Q: How can a binder grip a surface that mixes charged side chains, hydrophobic groups and strand backbone, each needing a different kind of partner? That is the problem at this site on an FeS cluster biogenesis domain-containing protein from Bacillaceae.

The target is: MKLEISQEAAQWYKEELELQANQSLRLFVRYGGVGGLQPGFSLAVKPEQPKEPLTQTSKEEITFYIEEEDSWYFDGHDLTVKYDASLDEPSFDYNETA

The starting nanobody is: QVKLEESGGGLVQAGGSLRLSCAASGSSVTFLKAGWFRQAPGKEREFVADILFFDGSTYYADSVKGRFTIYRDNYKNTVYLQMNSLKPEDTAVYYCNADSERIHVSYWGQGTQVTVSS

Backbone model:
Amino acid sequence: MKLEISQEAAQWYKEELELQANQSLRLFVRYGGVGGLQPGFSLAVKPEQPKEPLTQTSKEEITFYIEEEDSWYFDGHDLTVKYDASLDEPSFDYNETA
Amino acid sequence: QVKLEESGGGLVQAGGSLRLSCAASGSSVTFLKAGWFRQAPGKEREFVADILFFDGSTYYADSVKGRFTIYRDNYKNTVYLQMNSLKPEDTAVYYCNADSERIHVSYWGQGTQVTVSS
């Protein structure tokens, strides 16, 4: 699976969480929330050091990554993290892997 | 920006009580749940308690069941941890955590020190 993040979304997280250069931000599967790929679950983000990353990308000097233990959630989809200007917040787009 | 601010920590004798408070400020954000973790020197951060916002369900680590109570004030956007029958083993920095429902962020406070002396 592939992880992409727009510069605007990365900047939003950097400012919201007051991240320093070279920090890592994990996208992880949580119970509940809205807008998730699978019923009853959604993604959330938190500052955390990688242990066994499935995929990662760097933007704004921050490493965004997904851990191998969460791979089951994506089931043939890639993730693009975009910025929604109308809501002034990030959004997650799940796209089937070709 | 959402900020979590803990208060109510301090020094207390074994057998005593403290109440921790966690107040959220900043942007209007709907939370899925909030709770408390703690970290003693040289140890990993461990779960203490949480409360789910949609139905008020509470969950506790085994080490604190019967002694600690988590509850919230629906009108003040504040979550409390009542800690009774404190033991020296409860000495730690206590962190408030709240998970947003929509904006996909797990927020953490700066921590408040709780020290329980024998």

A: Polar groups generally need new partners to replace the water they lose, while hydrophobic ones need a close fit. All structures and binding effects here are computed, with none tested by experiment. Numbering runs sequentially along each chain and follows no antibody scheme.

Q: Is the interaction likely to be reinforced by Tyr107His, in the binder's CDR3 loop?

A: No, it is likely undermined. Tyr107 rests against target Glu16 and hydrogen-bonds to it, whereas histidine has no reliable placement. Histidine can donate a hydrogen bond too, but may lack the reach.

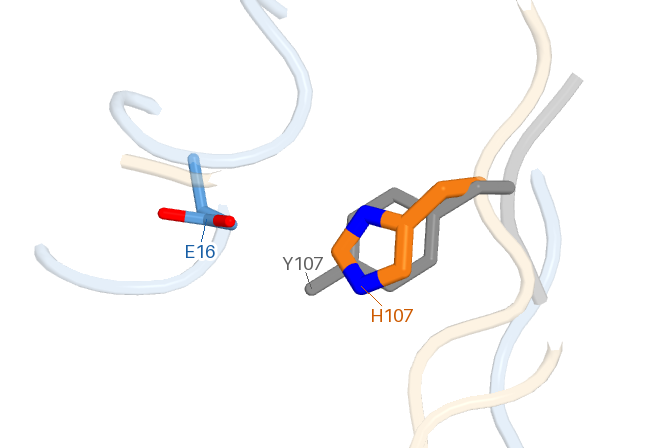
Tyr107His beside target Glu16, with the old side chain gray, the new one orange and the target's residues blue. Only one of the repeated predictions is pictured each time, with dashes for its possible hydrogen bonds; the discussion ignores those that don't recur across predictions.

Q: If we swap in Ser100Asp, Ile103Val and Tyr107Phe, all in CDR3, does the binder hold on any differently?

A: Yes, it is predicted to lose some hold. Originally, Ser100's backbone bonds to target Arg30, and Ile103 lies against target Trp12 and Glu89. The mutant's contacts are uncertain. Removing Tyr107's hydroxyl could cost the bond to target Glu16, but no swap is isolated.

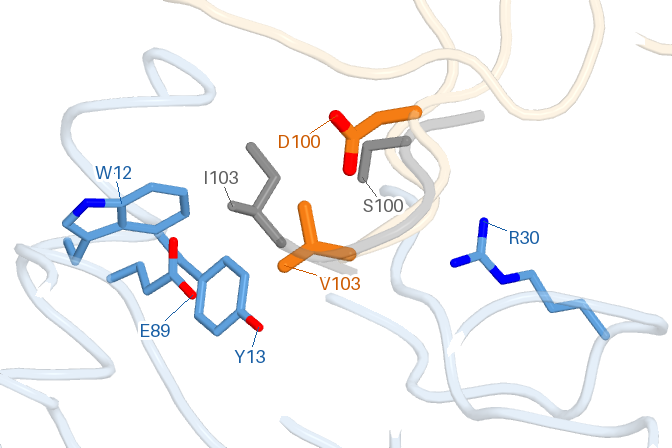
Ile103Val and Ser100Asp with target Trp12, Tyr13, Arg30 and Glu89.

Q: Does the Tyr107Ile mutant bind more tightly than the incumbent, the best design so far?

A: No, predicted binding is weaker. Isoleucine cannot be placed with confidence, and it offers target Glu16 neither a flat ring nor a side-chain hydrogen-bond donor.

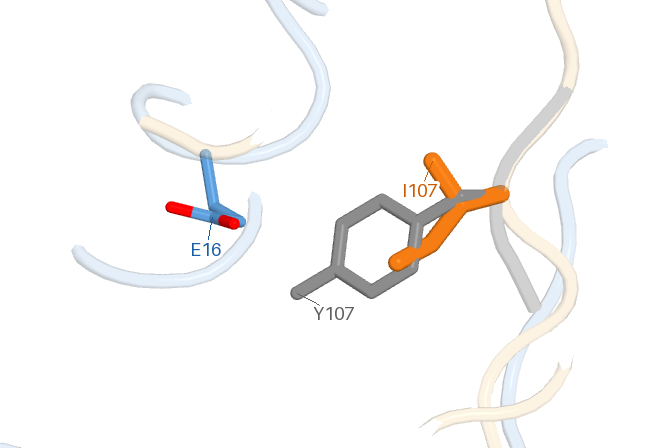
Tyr107Ile laid onto the earlier design's pose, beside target Glu16.

Q: Does Leu32Phe in CDR1, with Glu101Asp and Ser106Asp in CDR3, enhance binding?

A: No, it is expected to reduce binding. Leu32 touches target Gly32, while Glu101 meets target Val34 and bonds through its backbone to target Arg30. Ser106 lies against target Phe28 and pairs backbones with target Val45. The replacements' positions are unresolved; extra bulk at 32 or charge at 106 might be unwelcome.

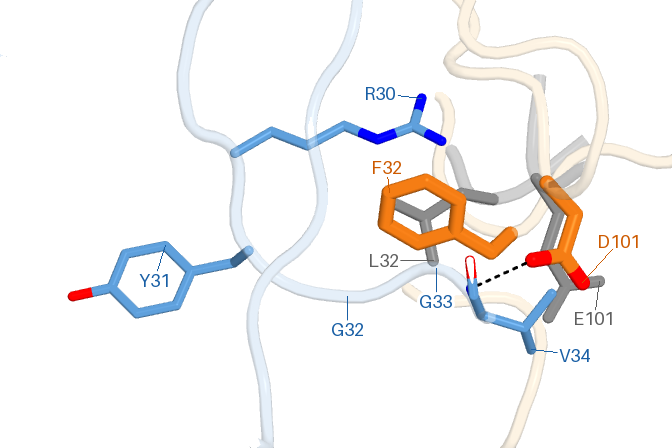
Leu32Phe and Glu101Asp with target Arg30 through Val34.

Q: Is Tyr107Asp likely to reinforce the interaction?

A: No, it likely undermines it. Aspartate's position is uncertain, but it could repel target Glu16. Together with histidine and isoleucine, it suggests that tyrosine's long aromatic side chain and hydroxyl suit this spot.

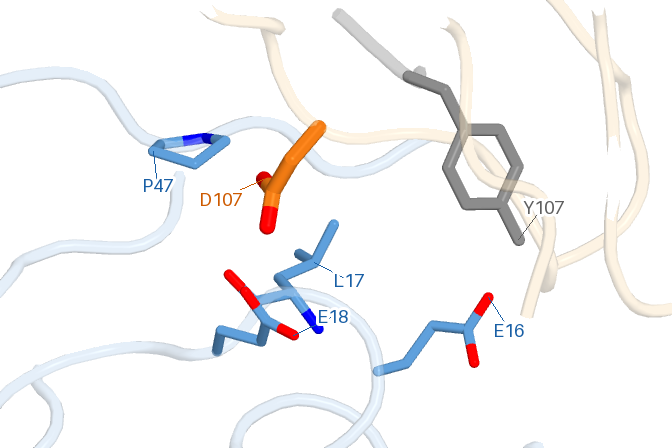
Tyr107Asp laid onto the earlier design's pose, with target Glu16, Leu17, Glu18 and Pro47.

Q: With Arg102Thr and His104Trp in CDR3, does the binder hold on differently?

A: Yes, its modelled hold weakens. Arg102 forms a salt bridge with target Glu89. His104 bonds to the backbones of target Leu43 and Val45 and touches target Phe92. Neither replacement settles clearly. Threonine cannot supply the charge, and tryptophan may crowd the strand.

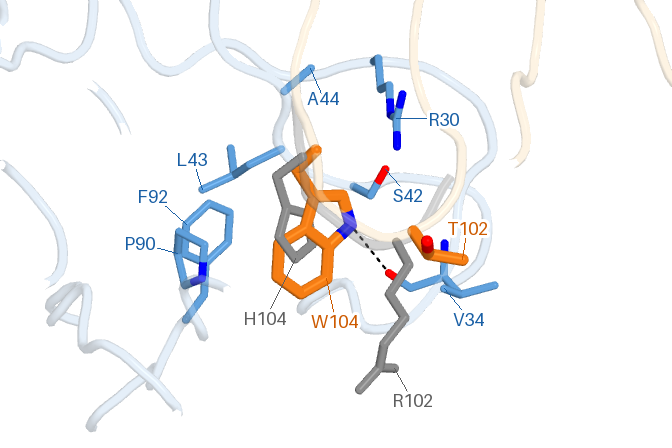
His104Trp and Arg102Thr with target residues including Arg30, Leu43 and Phe92.

Q: Does the CDR3 mutant with Asp99Asn and Val105Thr bind more tightly than the incumbent?

A: No, computed binding is weaker. Asp99 only grazes target Arg30, but Val105 nestles among target Trp12, Tyr13, Leu17 and Val45. The new contacts are unclear. A hydroxyl in that hydrophobic cluster could be costly, as could losing the charge near the arginine.

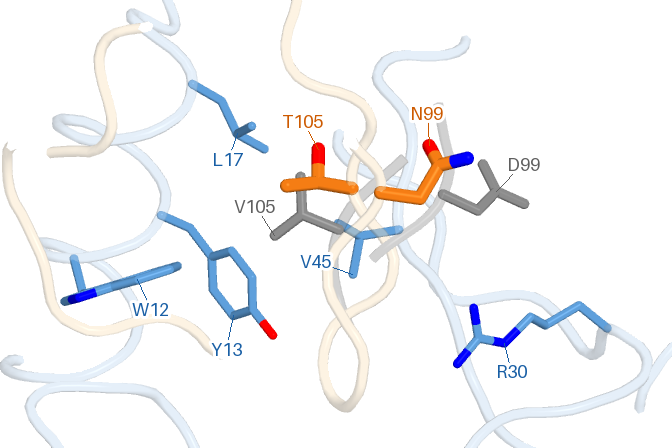
Val105Thr and Asp99Asn with target Trp12, Tyr13, Leu17, Arg30 and Val45.

Q: Is the interaction likely to be reinforced by Ser100Phe and Ile103Trp?

A: Yes, it is likely reinforced, and this mutant becomes the incumbent. The backbone bond to target Arg30 passes from position 100 to Trp103, with Phe100 only brushing that arginine. Binder His104 gains a hydrogen bond to target Tyr13 and packing against target Tyr13 and Val45. However, binder Val2, Lys3 and Glu101 lose their respective bonds to target Glu16, Glu18 and Arg30. The benefit may come from the loop reseating, and neither swap can take sole credit.

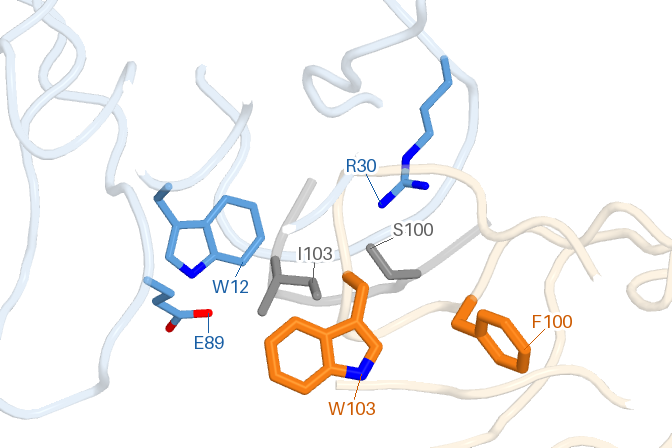
Ile103Trp and Ser100Phe with target Trp12, Arg30 and Glu89.

Q: If we swap in Asp99Glu, Trp103Ile and His104Asn, does the hold change?

A: Yes, the binder is predicted to hold on better, so all three carry forward. Glu99, one carbon longer than aspartate, forms a salt bridge with target Arg30 and touches target Phe28. The restored Ile103 gives up the backbone bond to that arginine. Asn104 keeps the backbone pairing with target Val45 and contact with Phe92, though not histidine's bond to target Tyr13. Binder Ser106 also regains its pairing with Val45. The salt bridge is a plausible cause, but is not tested alone.

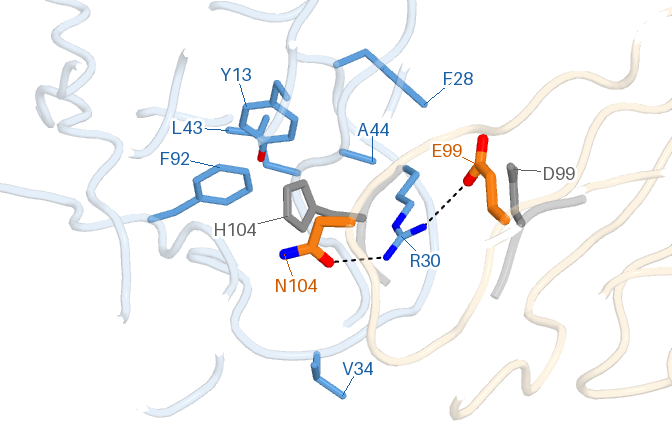
His104Asn and Asp99Glu with target residues including Tyr13, Phe28, Arg30 and Phe92.

Q: Does Leu32Tyr enhance binding?

A: No, it sharply reduces predicted binding. Leu32 fits against target Arg30 and Gly32, while tyrosine finds no dependable position. This target loop may leave too little room for a ring, consistent with the earlier mutant containing Leu32Phe.

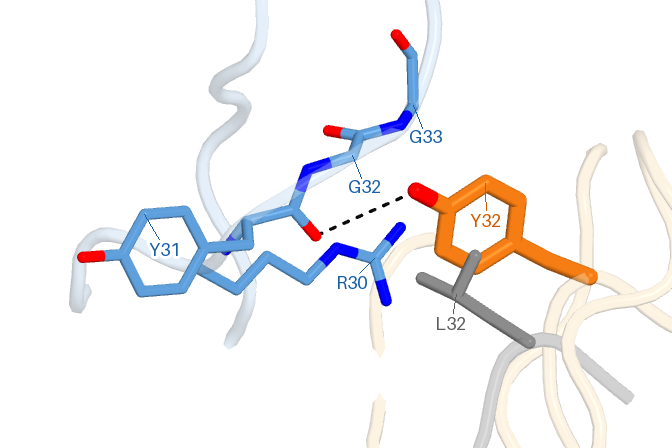
Leu32Tyr with target Arg30, Tyr31, Gly32 and Gly33.

Q: Do Ile103Leu, Ser106Lys and Tyr107Trp give tighter binding than the incumbent's?

A: No, binding is expected to be far weaker. Ile103 only skims target Arg30, but Ser106 pairs with target Val45 and touches target Lys46, and Tyr107 bonds to target Glu16. The mutant's arrangement is uncertain. The new lysine might repel Lys46, and tryptophan lacks tyrosine's hydroxyl.

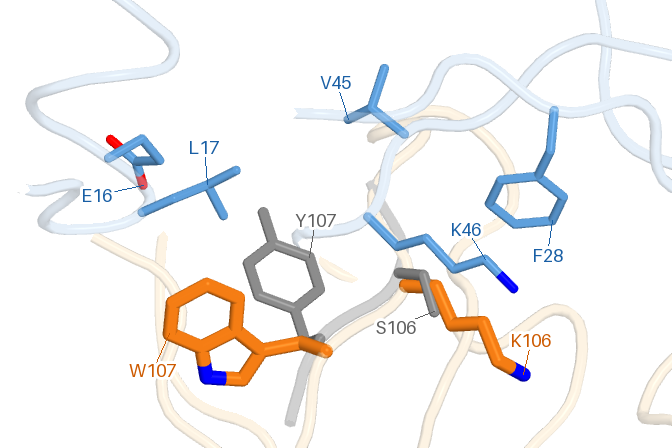
Ser106Lys and Tyr107Trp with target Glu16, Leu17, Phe28, Val45 and Lys46.

Q: Are Glu101Ser, Asn104Tyr and Ser106Asp likely to reinforce the interaction?

A: No, they likely undermine it severely. Glu101 makes only glancing contacts here, whereas Asn104 and Ser106 both pair with target Val45. None of the replacements is reliably located. Bulk at 104 or charge at 106 may disturb that pairing, since even backbone bonds depend on the side chains fitting.

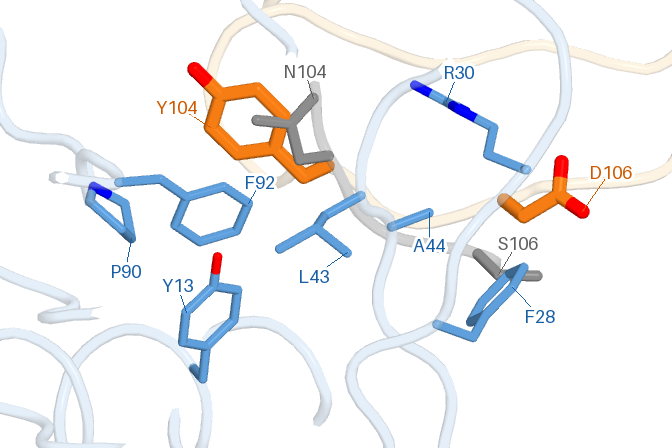
Asn104Tyr and Ser106Asp with target residues including Tyr13, Phe28, Leu43 and Phe92.

Q: With Leu32Tyr, Glu99Pro and Phe100Val, does the binder hold on differently?

A: Yes, it loses much of its predicted hold. Proline cannot keep Glu99's salt bridge to target Arg30, and could distort the backbone bond that Phe100 makes to that arginine in the incumbent. The new geometry is unresolved, though, and Leu32Tyr is very damaging alone, so the other swaps are hard to judge.

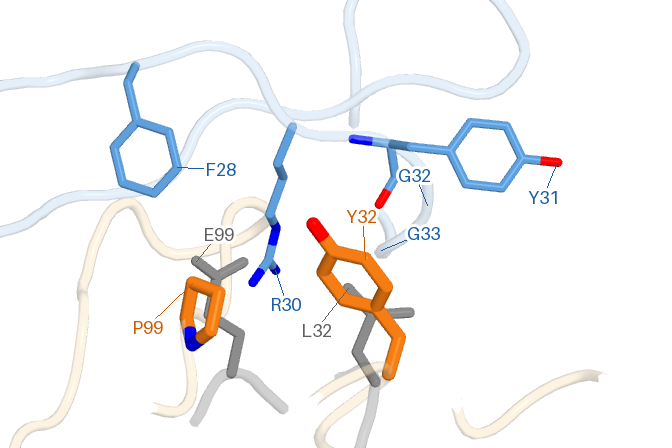
Leu32Tyr and Glu99Pro laid onto the earlier design's pose, with target Phe28 and Arg30 through Gly33.

Q: Does the Val105Glu mutant bind more tightly than the incumbent?

A: No, modelled binding is far weaker. Valine sits against target Trp12, Tyr13 and Leu17, and glutamate has no convincing placement. Burying a charge there probably strips away water with little compensation. The earlier mutant containing the polar Val105Thr points the same way.

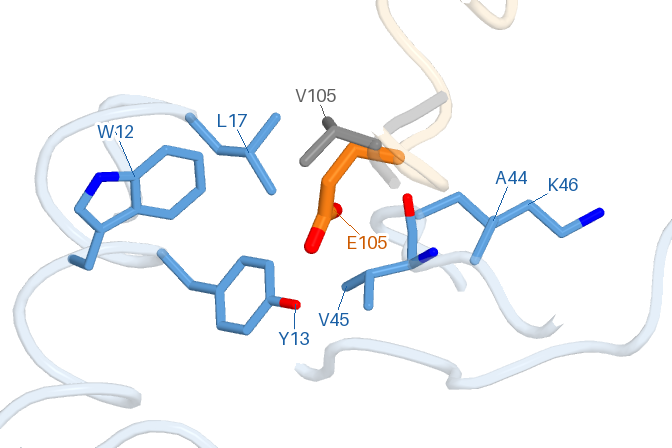
Val105Glu laid onto the earlier design's pose, with target residues including Trp12, Tyr13, Leu17 and Val45.

Q: Does Leu52Trp, in CDR2, enhance binding?

A: Yes, it enhances predicted binding and joins the incumbent. Leucine makes no lasting contact with the target, whereas tryptophan lies against target Tyr31. The larger side chain probably spans a gap and adds aromatic packing.

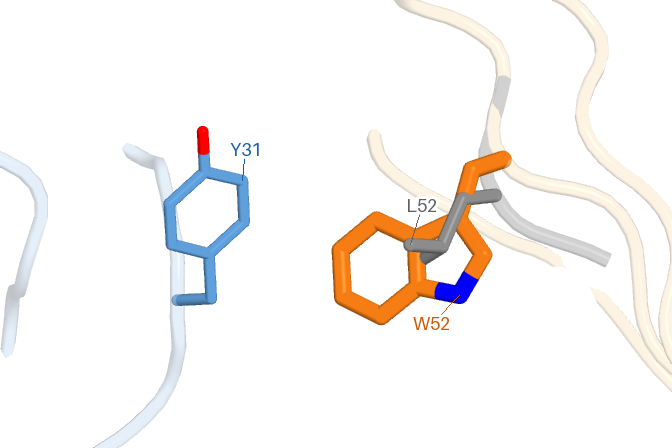
Leu52Trp beside target Tyr31.

Q: Is the interaction likely to be reinforced by Phe31Tyr in CDR1, Phe53Tyr in CDR2 and Phe100Gly in CDR3?

A: Yes, it is likely reinforced, and all three are kept. Binder positions 31 and 53 have no persistent target contact before or after. Gly100 retains the backbone bond to target Arg30 without a side chain. Binder Glu101 trades backbone pairing with target Val34 for packing against it and a backbone bond to Arg30. Binder Gln1 rearranges its bond to target Glu16, while Val2 loses its own. Glycine may let the loop relax, but the contacts do not clearly explain the gain.

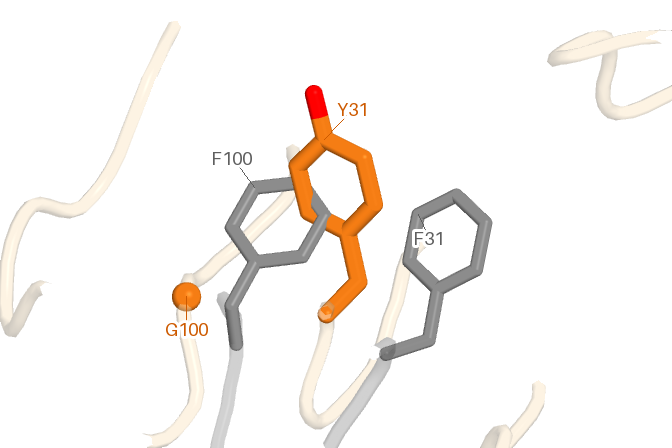
Phe100Gly and Phe31Tyr, with no target residue close enough to be drawn.

Q: If we swap in Glu99Phe and Glu101Arg, does the binder hold on differently?

A: Yes, its hold is predicted to be far weaker. Glu99 makes the salt bridge to target Arg30, and Glu101 engages both that arginine and target Val34. Where their replacements sit is unclear. Removing both acids and adding a positive charge near Arg30 could turn attraction into repulsion.

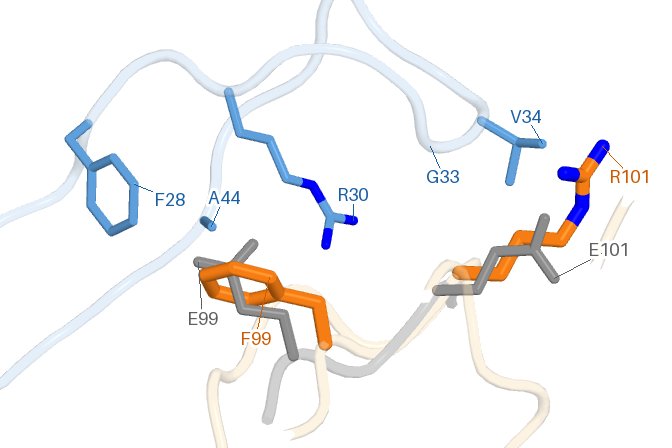
Glu101Arg and Glu99Phe with target Phe28, Arg30, Gly33, Val34 and Ala44.

Q: Which design comes out best overall?

A: The one carrying Phe31Tyr, Leu52Trp, Phe53Tyr, Asp99Glu, Ser100Gly and His104Asn relative to the start. It is predicted to bind far better than the starting nanobody, with moderate confidence in its interface.

Its sequence is: QVKLEESGGGLVQAGGSLRLSCAASGSSVTYLKAGWFRQAPGKEREFVADIWYFDGSTYYADSVKGRFTIYRDNYKNTVYLQMNSLKPEDTAVYYCNAEGERINVSYWGQGTQVTVSS

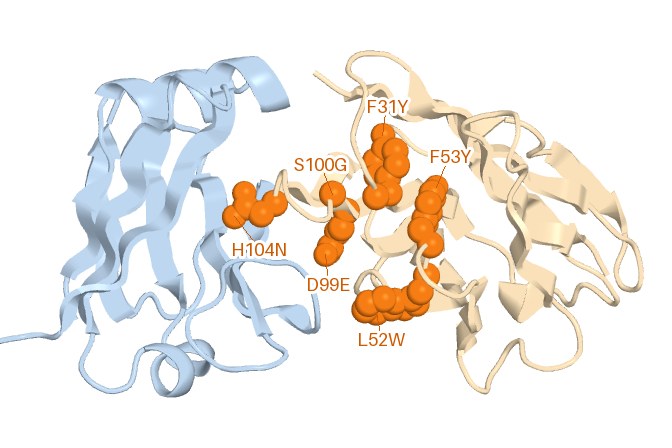
The whole final complex, with the target pale blue, the binder pale orange and the side chains that differ from the start as orange spheres.

Q: What does this target want from a binder?

A: The predictions favor an interface carried by CDR3, with compact Asn104 and Ser106 pairing with the backbone of target Val45. Hydrophobic Ile103 and Val105 cover target Trp12, and the valine also meets target Tyr13 and Leu17. Around them, binder Glu99, Arg102 and Lys3 match the charges of target Arg30, Glu89 and Glu18, respectively, while Tyr107 bonds to target Glu16. Position 100 works through its backbone, so glycine suffices. Outside CDR3, the models favor leucine at 32 and tryptophan at 52, the latter against target Tyr31.

They disfavor tyrosine at 32, glutamate at 105 and the replacements tried for Tyr107. Large rings at 104, charges at 106 and removal of the salt-bridging side chains at 99 or 102 also look unfavorable, though that evidence comes only from combined swaps.